# Designing a nanobody against a phosphoribosyltransferase

Target phosphoribosyltransferase: MKIRNYSWNDFDAAVMASQRPEGKSLYGLPRGGLIFAVALSHKYNLPLIDYPDSHTILIDDIADKGKNIYKARQQFGLLTAVVLVKRHSCRASNILFIEEVKTEDWIVFPWENKEKAQEDYRQYISRK

Starting nanobody, numbered sequentially rather than by an antibody scheme: QVQLVESGGGLVQAGDSLTLSCAASGRSISKYTMGWFRQHPGKEREFVASIKWSGGAAYYADSVKGRFTISRDDVKNMVYLQMNSLKPEDTAVYYCAADDSEGFVRYADDIDYWGQGTQVTVSS

Folding the sequences together gives this model.
């Protein structure tokens, strides 16, 4: 298992390759989902909202186990999610993604603190 | 099983253009995300470009963006890499890749199928 860096250039390419979310508004899942949601909001002229409705698309950075998406769906209903990266092992339904990753490699996004990310990686591998 | 055979490699000068071809057989590529990777001497394979099976959307490594273009012809079962403004740094063995993911795939460890590779050498 490796650390894989997701660069700002990778993010720009992902936004460029995206399709318009099929909804009327976006809700970014804190914290990393907010950054992708802002980019999609600007690109497609879709409003960011504080409280999702049935026409809202959930936005996140990664769907690893889908915990943040499940939590949001418990509160707001069974909404479509759009993510930058989906882990192949993620079993949550109705997740659209720019990129799929089949390995269990640790992905570090460019907005993360590099030192904190290294610590989180070490804690993760110590539990295995 | 899909088999992939690359061609079109060779020796060129810096600034030249070159087109790589990848012929697929055994199965239609219409349900595969296709890509190109390259391997520099003594290094791991690195991502170059990927193209989804639908819509023709493409994703490029930073080092080749604006110079390389990936394309596909699902009727002919072919994938191409147009390489313009070649640099000595582009010298590598180039591999065609196929994966059944619906999204872009840019990690070598995730790829289902590989070609044998074609050598591209760019002299200064």
């Amino acid at each position: 298992m490796k650390i894989r860096n997701y660069s700002w250039n990778d993010f720009d390419a992902a936004v460029m390759a995206s399709q318009r979310p099929e909804g009327k508004s976006l809700y970014g899942l804190p914290r990393g989902g907010l950054i992708f949601a802002v980019a999609l909001s600007h690109k497609y002229n879709l409003p960011l909202i504080d409280y999702p409705d049935s026409h809202t698309i959930l936005i996140d950075d990664i769907a690893d186990k889908g915990k943040n998406i499940y939590k949001a769906r418990q509160q707001f209903g069974l909404l479509t999610a759009v993510v930058l990266v989906k882990r192949h092992s993620c079993r949550a339904s109705n997740i659209l993604f720019i990129e799929e990753v089949k390995t269990e490699d640790w992905i570090v996004f460019p907005w993360e603190n590099k030192e904190k990310a290294q610590e989180d990686y070490r804690q993760y591998i110590s539990r295995k | 099983q899909v088999q992939l055979v690359e061609s079109g490699g060779g020796l060129v000068q810096a600034g030249d253009s070159l087109t790589l071809s990848c012929a697929a057989s055994g199965r239609s590529i219409s349900k595969y995300t296709m890509g190109w990777f390259r391997q520099h001497p003594g290094k791991e394979r690195e991502f170059v470009a990927s193209i989804k099976w639908s819509g023709g959307a493409a994703y490029y490594a930073d080092s080749v963006k604006g110079r390389f273009t990936i394309s596909r012809d699902d009727v002919k079962n072919m994938v191409y890499l147009q390489m313009n403004s070649l640099k000595p740094e582009d010298t590598a063995v180039y591999y065609c890749a196929a994966d059944d993911s619906e999204g872009f795939v840019r990690y070598a460890d995730d790829i289902d199928y590989w070609g044998q590779g074609t050598q591209v050498t760019v002299s200064s």

All structures and effects described here came from computational predictions of the interface, not from experiments.

## The surface around target Asp10

Trial 1 made the replacement R106N in the nanobody's CDR3, and the design ranked far lower. Arg106 had packed against target Asp10 and Glu99 and formed salt bridges with both. With Asn, the nanobody could not be placed reliably, probably because a short, neutral amide cannot bridge these carboxylates. The starting sequence remained the template, meaning the best design so far and the basis for the next trial.

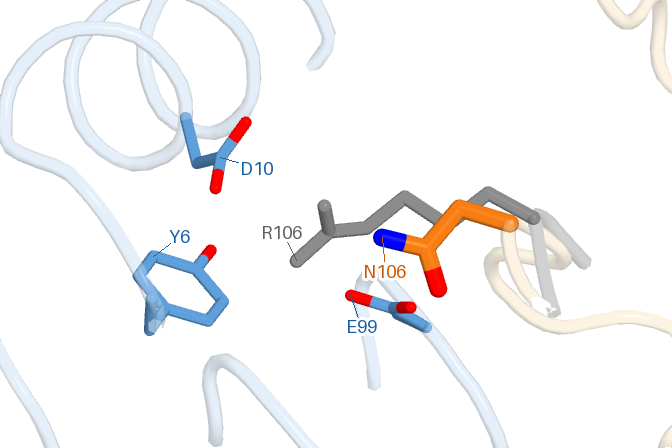
R106N laid onto the template's pose, with the old side chain gray, the new one orange, and target Tyr6, Asp10 and Glu99 blue. The close-ups each come from a single predicted structure, whose polar contacts are dashed; only those that persist from model to model count as bonds in the text.

Trial 2, Y59W in CDR2, was predicted to strengthen binding greatly. Tyr59 had hydrogen bonded to the backbone of target Asp10 and rested on Ala13. Trp gave up that bond but lay across target Asp10, Ala13, Ala14 and Ile98. Alanines leave a shallow, nonpolar surface on a helix, which plausibly suits a broad indole ring. Elsewhere, nanobody Asp100 lost its salt bridge to target Lys102, and nanobody Arg106 stopped packing on Asp10. This variant became the template.

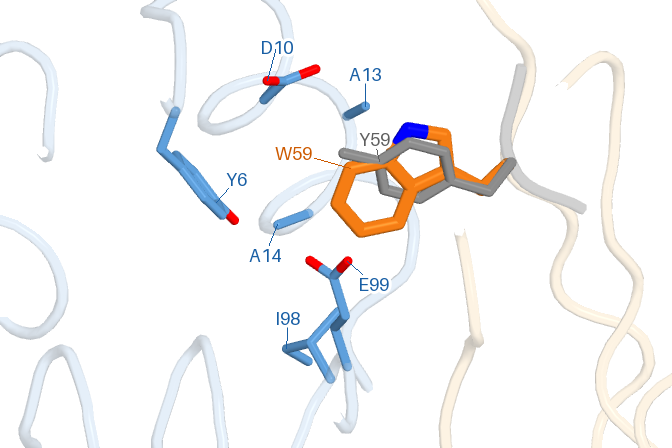
Y59W beside target Asp10, Ala13, Ala14 and Ile98.

Trial 3 introduced G55T, also in CDR2, and it ranked higher. Both Gly and Thr only grazed target Gln19, and nanobody Asp110 lost its packing against target Val101, so the contacts do not explain the gain. Thr55 was carried forward alongside Trp59.

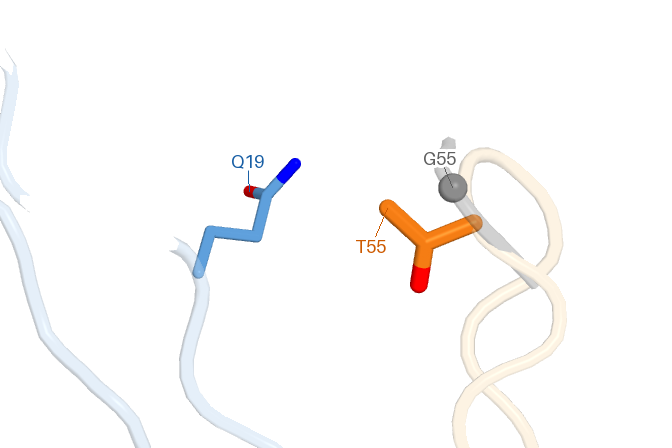
G55T near target Gln19.

## The target's strands and the neighboring helix

In trial 4, the CDR3 replacement Y107D made the modelled interaction much weaker. Tyr107 had leaned on target Arg4 and Val101. Asp lost that packing and sat close to the negatively charged target Asp105, and the nanobody shifted its pose. Losing the ring and adding charge repulsion may both have contributed. The template kept Tyr107.

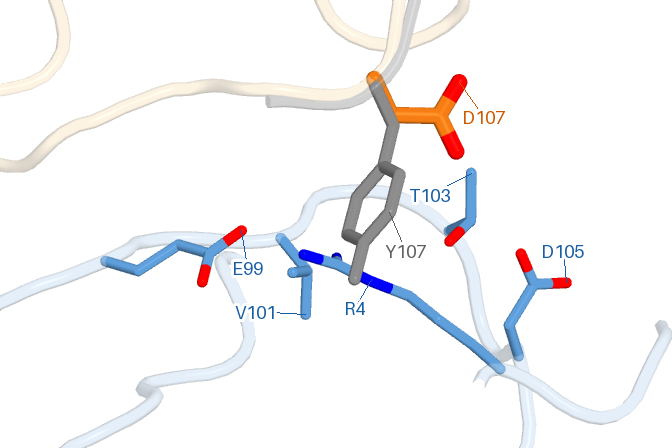
Y107D with target Arg4, Val101 and Asp105.

Trial 5 tried R106P in CDR3, which was predicted to be very harmful. The template's Arg106 paired with target Asp10 and Glu99 and packed along the latter, whereas the Pro variant had no dependable binding geometry. Proline can distort a loop, but since Asn also fared badly, the simpler inference is that this acidic patch needs a long, positive side chain. Arg106 stayed.

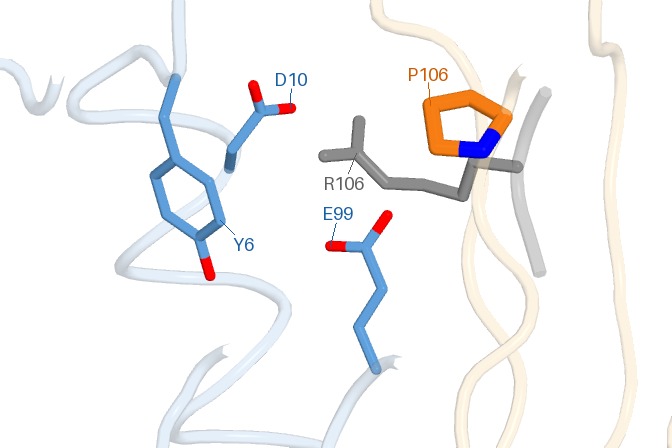
R106P laid onto the template's pose, with target Tyr6, Asp10 and Glu99.

With F104K in CDR3, trial 6 ranked far below the template. Phe104 had nestled against target Ala17 and Ile98 while its backbone hydrogen bonded to the backbones of Ile98 and Glu100, much as neighboring strands pair. The prediction settled on no clear complex for Lys. A charged group is costly to bury on such a nonpolar surface, and the ring may also have held the backbone in register. The replacement was dropped.

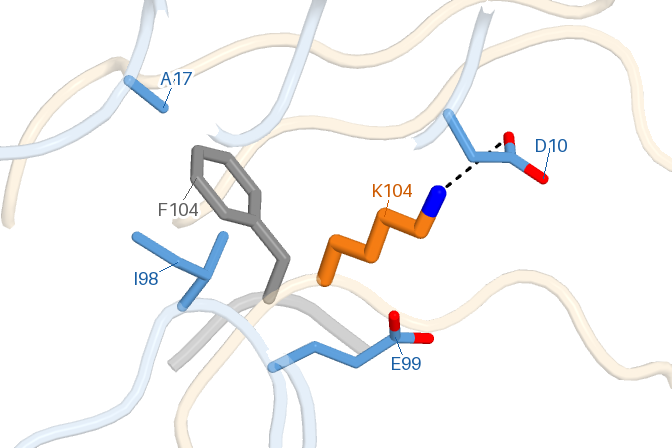
F104K among target Asp10, Ala17, Ile98 and Glu99.

Trial 7 applied W59Y in CDR2, now with Thr55 present, and was predicted to weaken binding. Tyr recovered its hydrogen bond to the backbone of target Asp10 and still touched Ala13, Ala14 and Ile98. However, it lacked Trp's packing on Asp10, and nanobody Ala57 lost contact with target Ala17. The hydrogen bond apparently did not make up for the reduced coverage, and Trp59 remained.

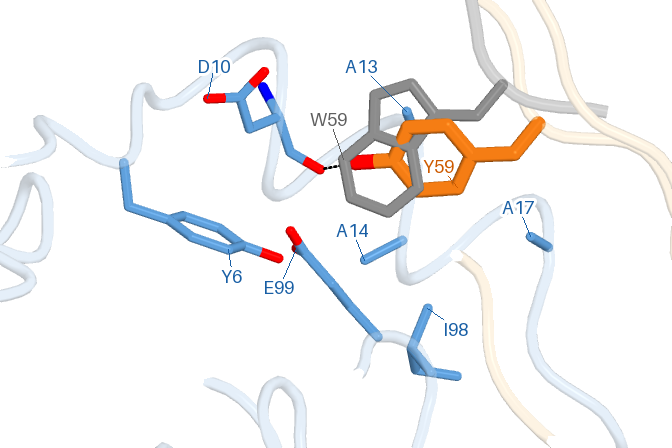
W59Y with target Asp10, Ala13, Ala14, Ala17 and Ile98.

## Target Lys102 and the alanine patch

Trial 8, D99S in CDR3, was predicted to stabilize the complex. The salt bridge from Asp99 to target Lys102 became a hydrogen bond from Ser. Nanobody Asp100 gained a backbone hydrogen bond to the same lysine, and nanobody Asp110 gained a salt bridge with target Arg4. Against that, nanobody Asp109 came near the like charge of target Asp105, while nanobody Ala57 and Tyr107 lost their packing on target Ala17 and Val101, respectively. A small, neutral residue may have let this acidic loop settle more favorably overall. Ser99 joined the template.

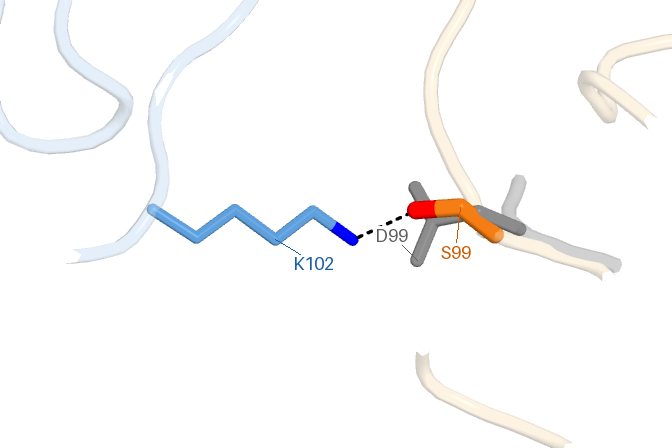
D99S next to target Lys102.

Trial 9 repeated W59Y on the template containing Ser99, and it ranked far lower. Tyr again traded packing on target Asp10 for a hydrogen bond to its backbone and kept Ala13 and Ala14, but this time it did not reach Ile98. That missing contact may be why the same replacement cost more than in trial 7. The template was unchanged.

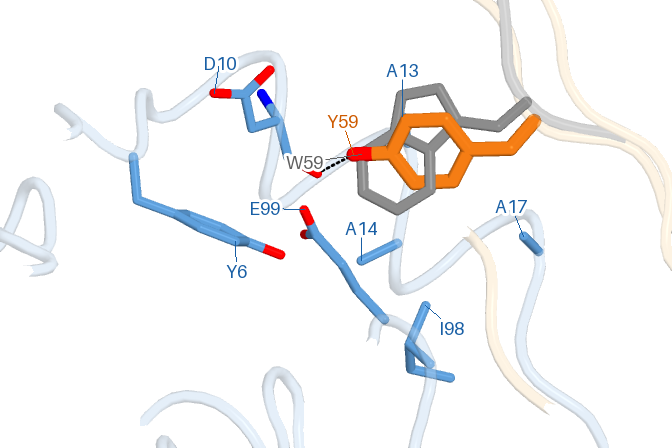
W59Y in the Ser99 template, with target Asp10, Ala13, Ala14 and Ile98.

In trial 10, W59V was predicted to destabilize the complex severely. Where Trp had stretched from the target helix to Ile98, Val merely brushed Ala13. Nanobody Tyr107 regained target Val101, but that did not compensate. Hydrophobic character alone seemed insufficient without the reach of a large ring, and Val was not kept.

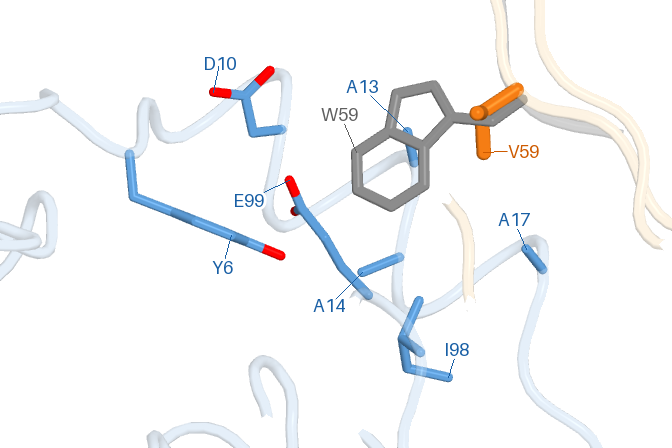
W59V facing target Asp10, Ala13, Ala14 and Ile98.

## CDR3 along target Phe97 to Thr103

Trial 11 made the replacement D110E, and the modelled interaction got weaker. Asp110 had formed a salt bridge with target Arg4, packed against Val101 and Lys102, and hydrogen bonded to the backbone of Lys102 and Thr103. Glu kept all of this and added packing and a hydrogen bond with Thr103, while nanobody Asp109 gained a salt bridge to Arg4. The contacts do not account for the decline, a reminder that more of them need not mean a better design. Asp110 stayed.

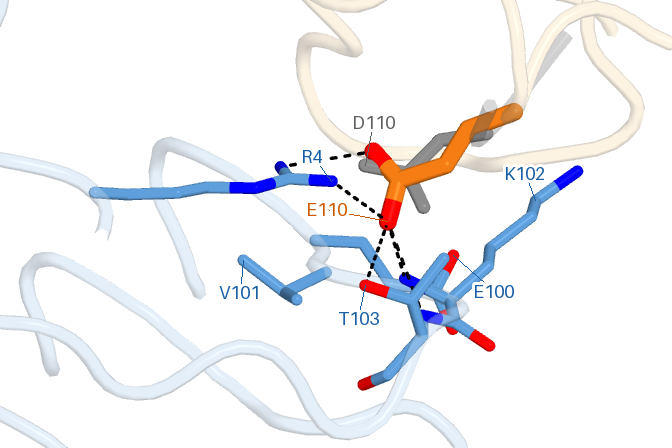
D110E with target Arg4, Val101, Lys102 and Thr103.

Trial 12 tried D110G, which was predicted to be harmless, ranking about level with the template. Gly lost the Asp side chain's interactions and made only a backbone hydrogen bond to target Lys102, while nanobody Asp109 picked up packing on target Thr103. Taken with the Glu result, this suggests that the position tolerated losing its side chain better than lengthening it. With no gain, the template retained Asp110.

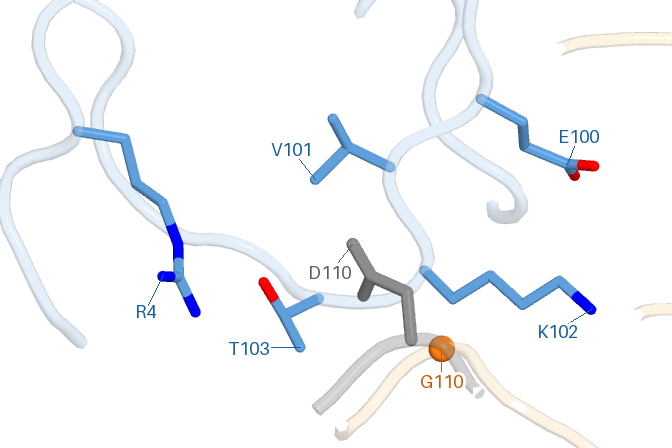
D110G with target Arg4, Val101, Lys102 and Thr103.

The replacement in trial 13, G103W, ranked far lower. Gly103 had lain in light contact with target Phe97, Ile98, Glu99 and Glu100, and with Trp there was no trustworthy placement of the nanobody. There was probably no room for an indole so close to the strand, particularly beside the backbone pairing of nanobody Phe104. Gly103 was retained.

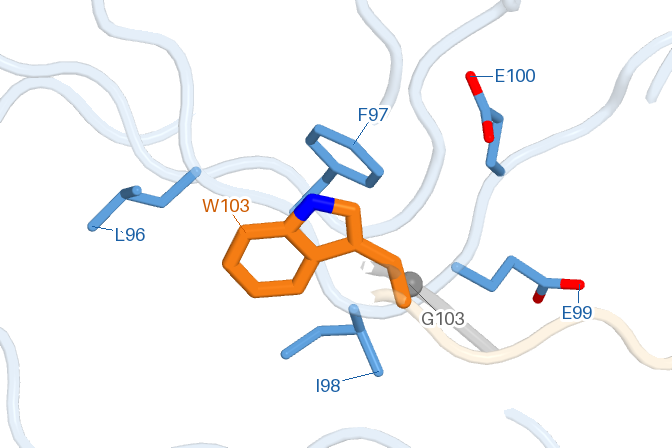
G103W along target Phe97, Ile98, Glu99 and Glu100.

Trial 14 introduced S101Q and was predicted to weaken binding substantially. Ser101 had packed against target Glu100 and hydrogen bonded to it. Gln still packed there but bonded to that residue's backbone instead. Nanobody Asp100 also lost its backbone hydrogen bond to target Lys102, and nanobody Asp110 stopped packing on that lysine. The longer side chain may have disturbed the loop's close fit, and the template kept Ser101.

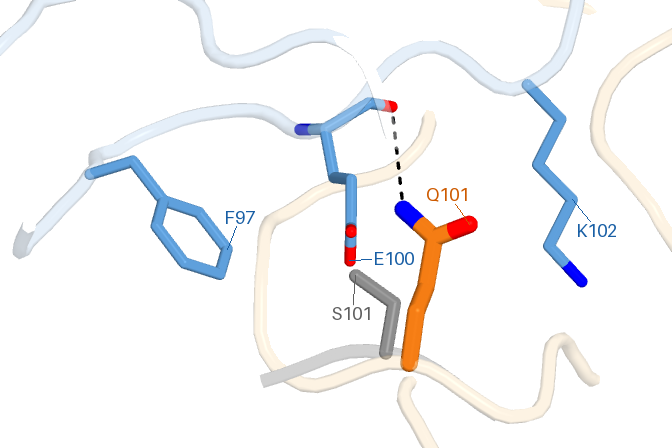
S101Q beside target Phe97, Glu100 and Lys102.

## The target's basic residues and helix face

Trial 15, Y107K in CDR3, was predicted to be harmful. Lys packed against target Arg4 just as Tyr had, so the contacts alone do not explain the difference. A flat ring is plausibly a better neighbor for arginine than another positive charge. Since Asp had also ranked lower, the position seemed to prefer an uncharged aromatic residue, and Tyr107 stayed.

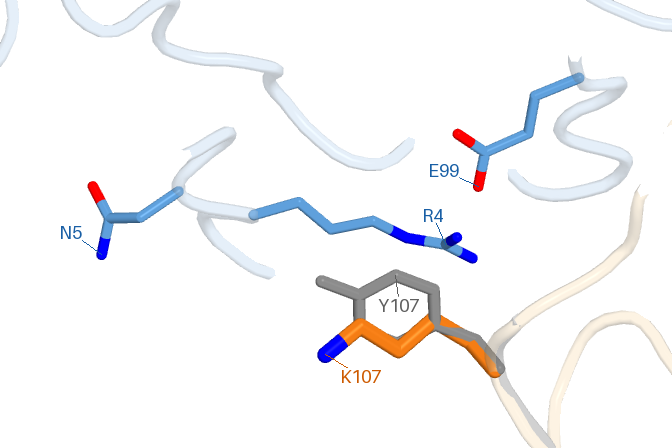
Y107K near target Arg4, Asn5 and Glu99.

In trial 16, the CDR3 replacement D112A ranked lower. Asp112 had formed a salt bridge with target Lys102, whereas Ala made no consistent contact with the target. Nanobody Asp100 exchanged its backbone hydrogen bond to Lys102 for a salt bridge, which apparently did not replace the lost pairing. Ala was not carried forward.

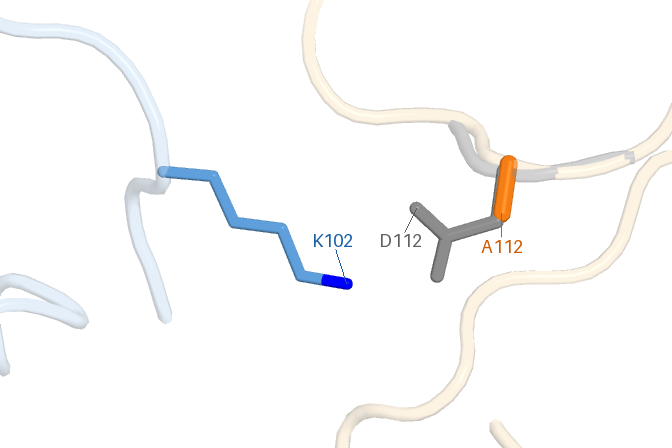
D112A next to target Lys102.

Trial 17 made the CDR2 replacement W59F, and the modelled interaction weakened. Phe covered target Ala13 and Ala14 but missed Asp10 and Ile98. Elsewhere in the nanobody, Tyr107 regained target Val101, Asp109 no longer sat near target Asp105, and Asp110 lost its salt bridge to target Arg4. As with Tyr and Val, the likely shortcoming was covering less of the patch than Trp, which stayed in the template.

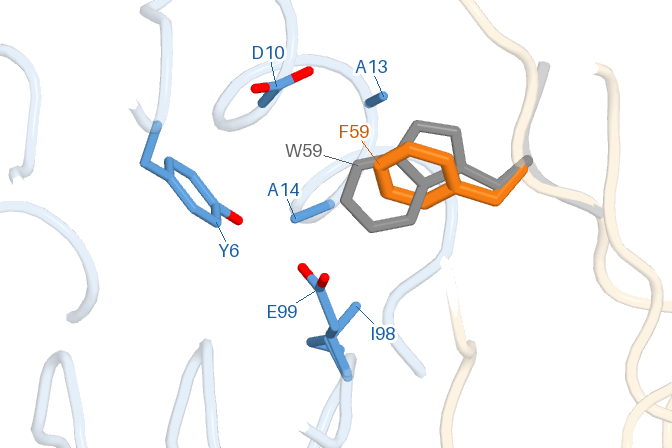
W59F with target Asp10, Ala13, Ala14 and Ile98.

Trial 18, D109W in CDR3, was predicted to destabilize the complex greatly. Asp109 had formed a salt bridge with target Lys2, despite lying near target Asp105, while Trp only skimmed target Arg4 and Thr103. Nanobody Tyr107 regained target Val101, but nanobody Asp100 and Asp110 lost their bonds to target Lys102 and Arg4, respectively. The charge pairing was probably worth more than the nearby repulsion cost, though Trp's bulk may also have unsettled the loop. Asp109 was kept.

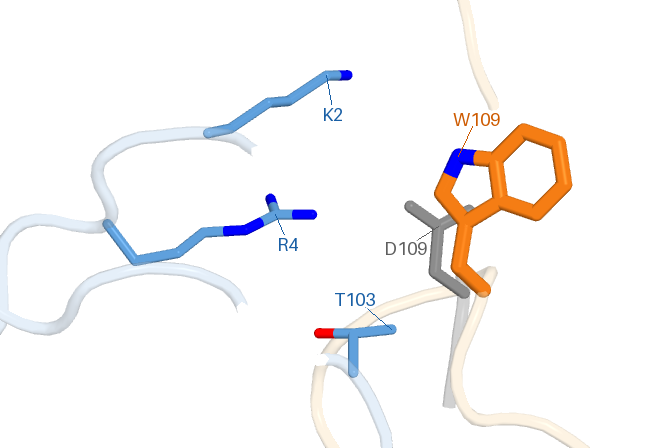
D109W among target Lys2, Arg4 and Thr103.

## The whole interface

The best design combined G55T, Y59W and D99S. It ranked far higher than the starting nanobody, and its interface was predicted with confidence.

Its sequence: QVQLVESGGGLVQAGDSLTLSCAASGRSISKYTMGWFRQHPGKEREFVASIKWSTGAAWYADSVKGRFTISRDDVKNMVYLQMNSLKPEDTAVYYCAASDSEGFVRYADDIDYWGQGTQVTVSS

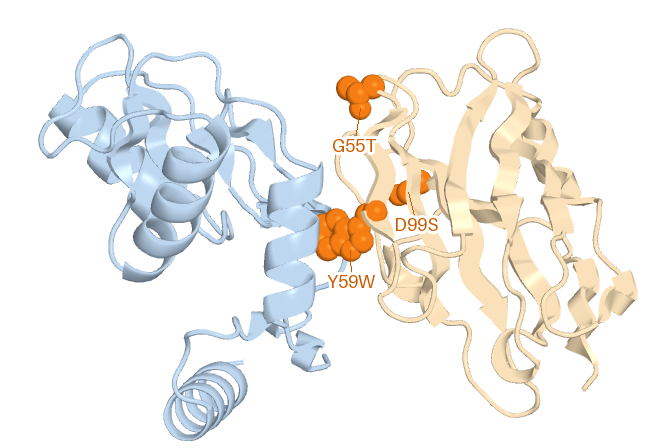
The final complex, with the target pale blue, the nanobody pale orange, and the side chains from G55T, Y59W and D99S as orange spheres.

The predictions favored aromatic coverage of the target's nonpolar surface. Nanobody Trp59 spanned target Asp10, Ala13, Ala14 and Ile98 and outranked Tyr, Phe and Val, while nanobody Phe104 covered target Ala17 and Ile98. Where CDR3 ran beside the target strand and Lys102, they favored small residues: Ser99, Ser101 and Gly103. Thr was preferred to Gly at nanobody position 55, for no evident reason.

They also favored matching charges, with nanobody Arg106 against target Asp10 and Glu99, nanobody Asp109 against target Lys2, and nanobody Asp112 against target Lys102. Nanobody Tyr107 suited target Arg4, whereas the side chain of nanobody Asp110 appeared dispensable despite its contacts.

By these predictions, the changes to avoid in the nanobody were shrinking Trp59, swapping the rings at 104 or 107 for charged residues, removing the charges at 106, 109 or 112, and adding length or bulk at 101, 103 or 110.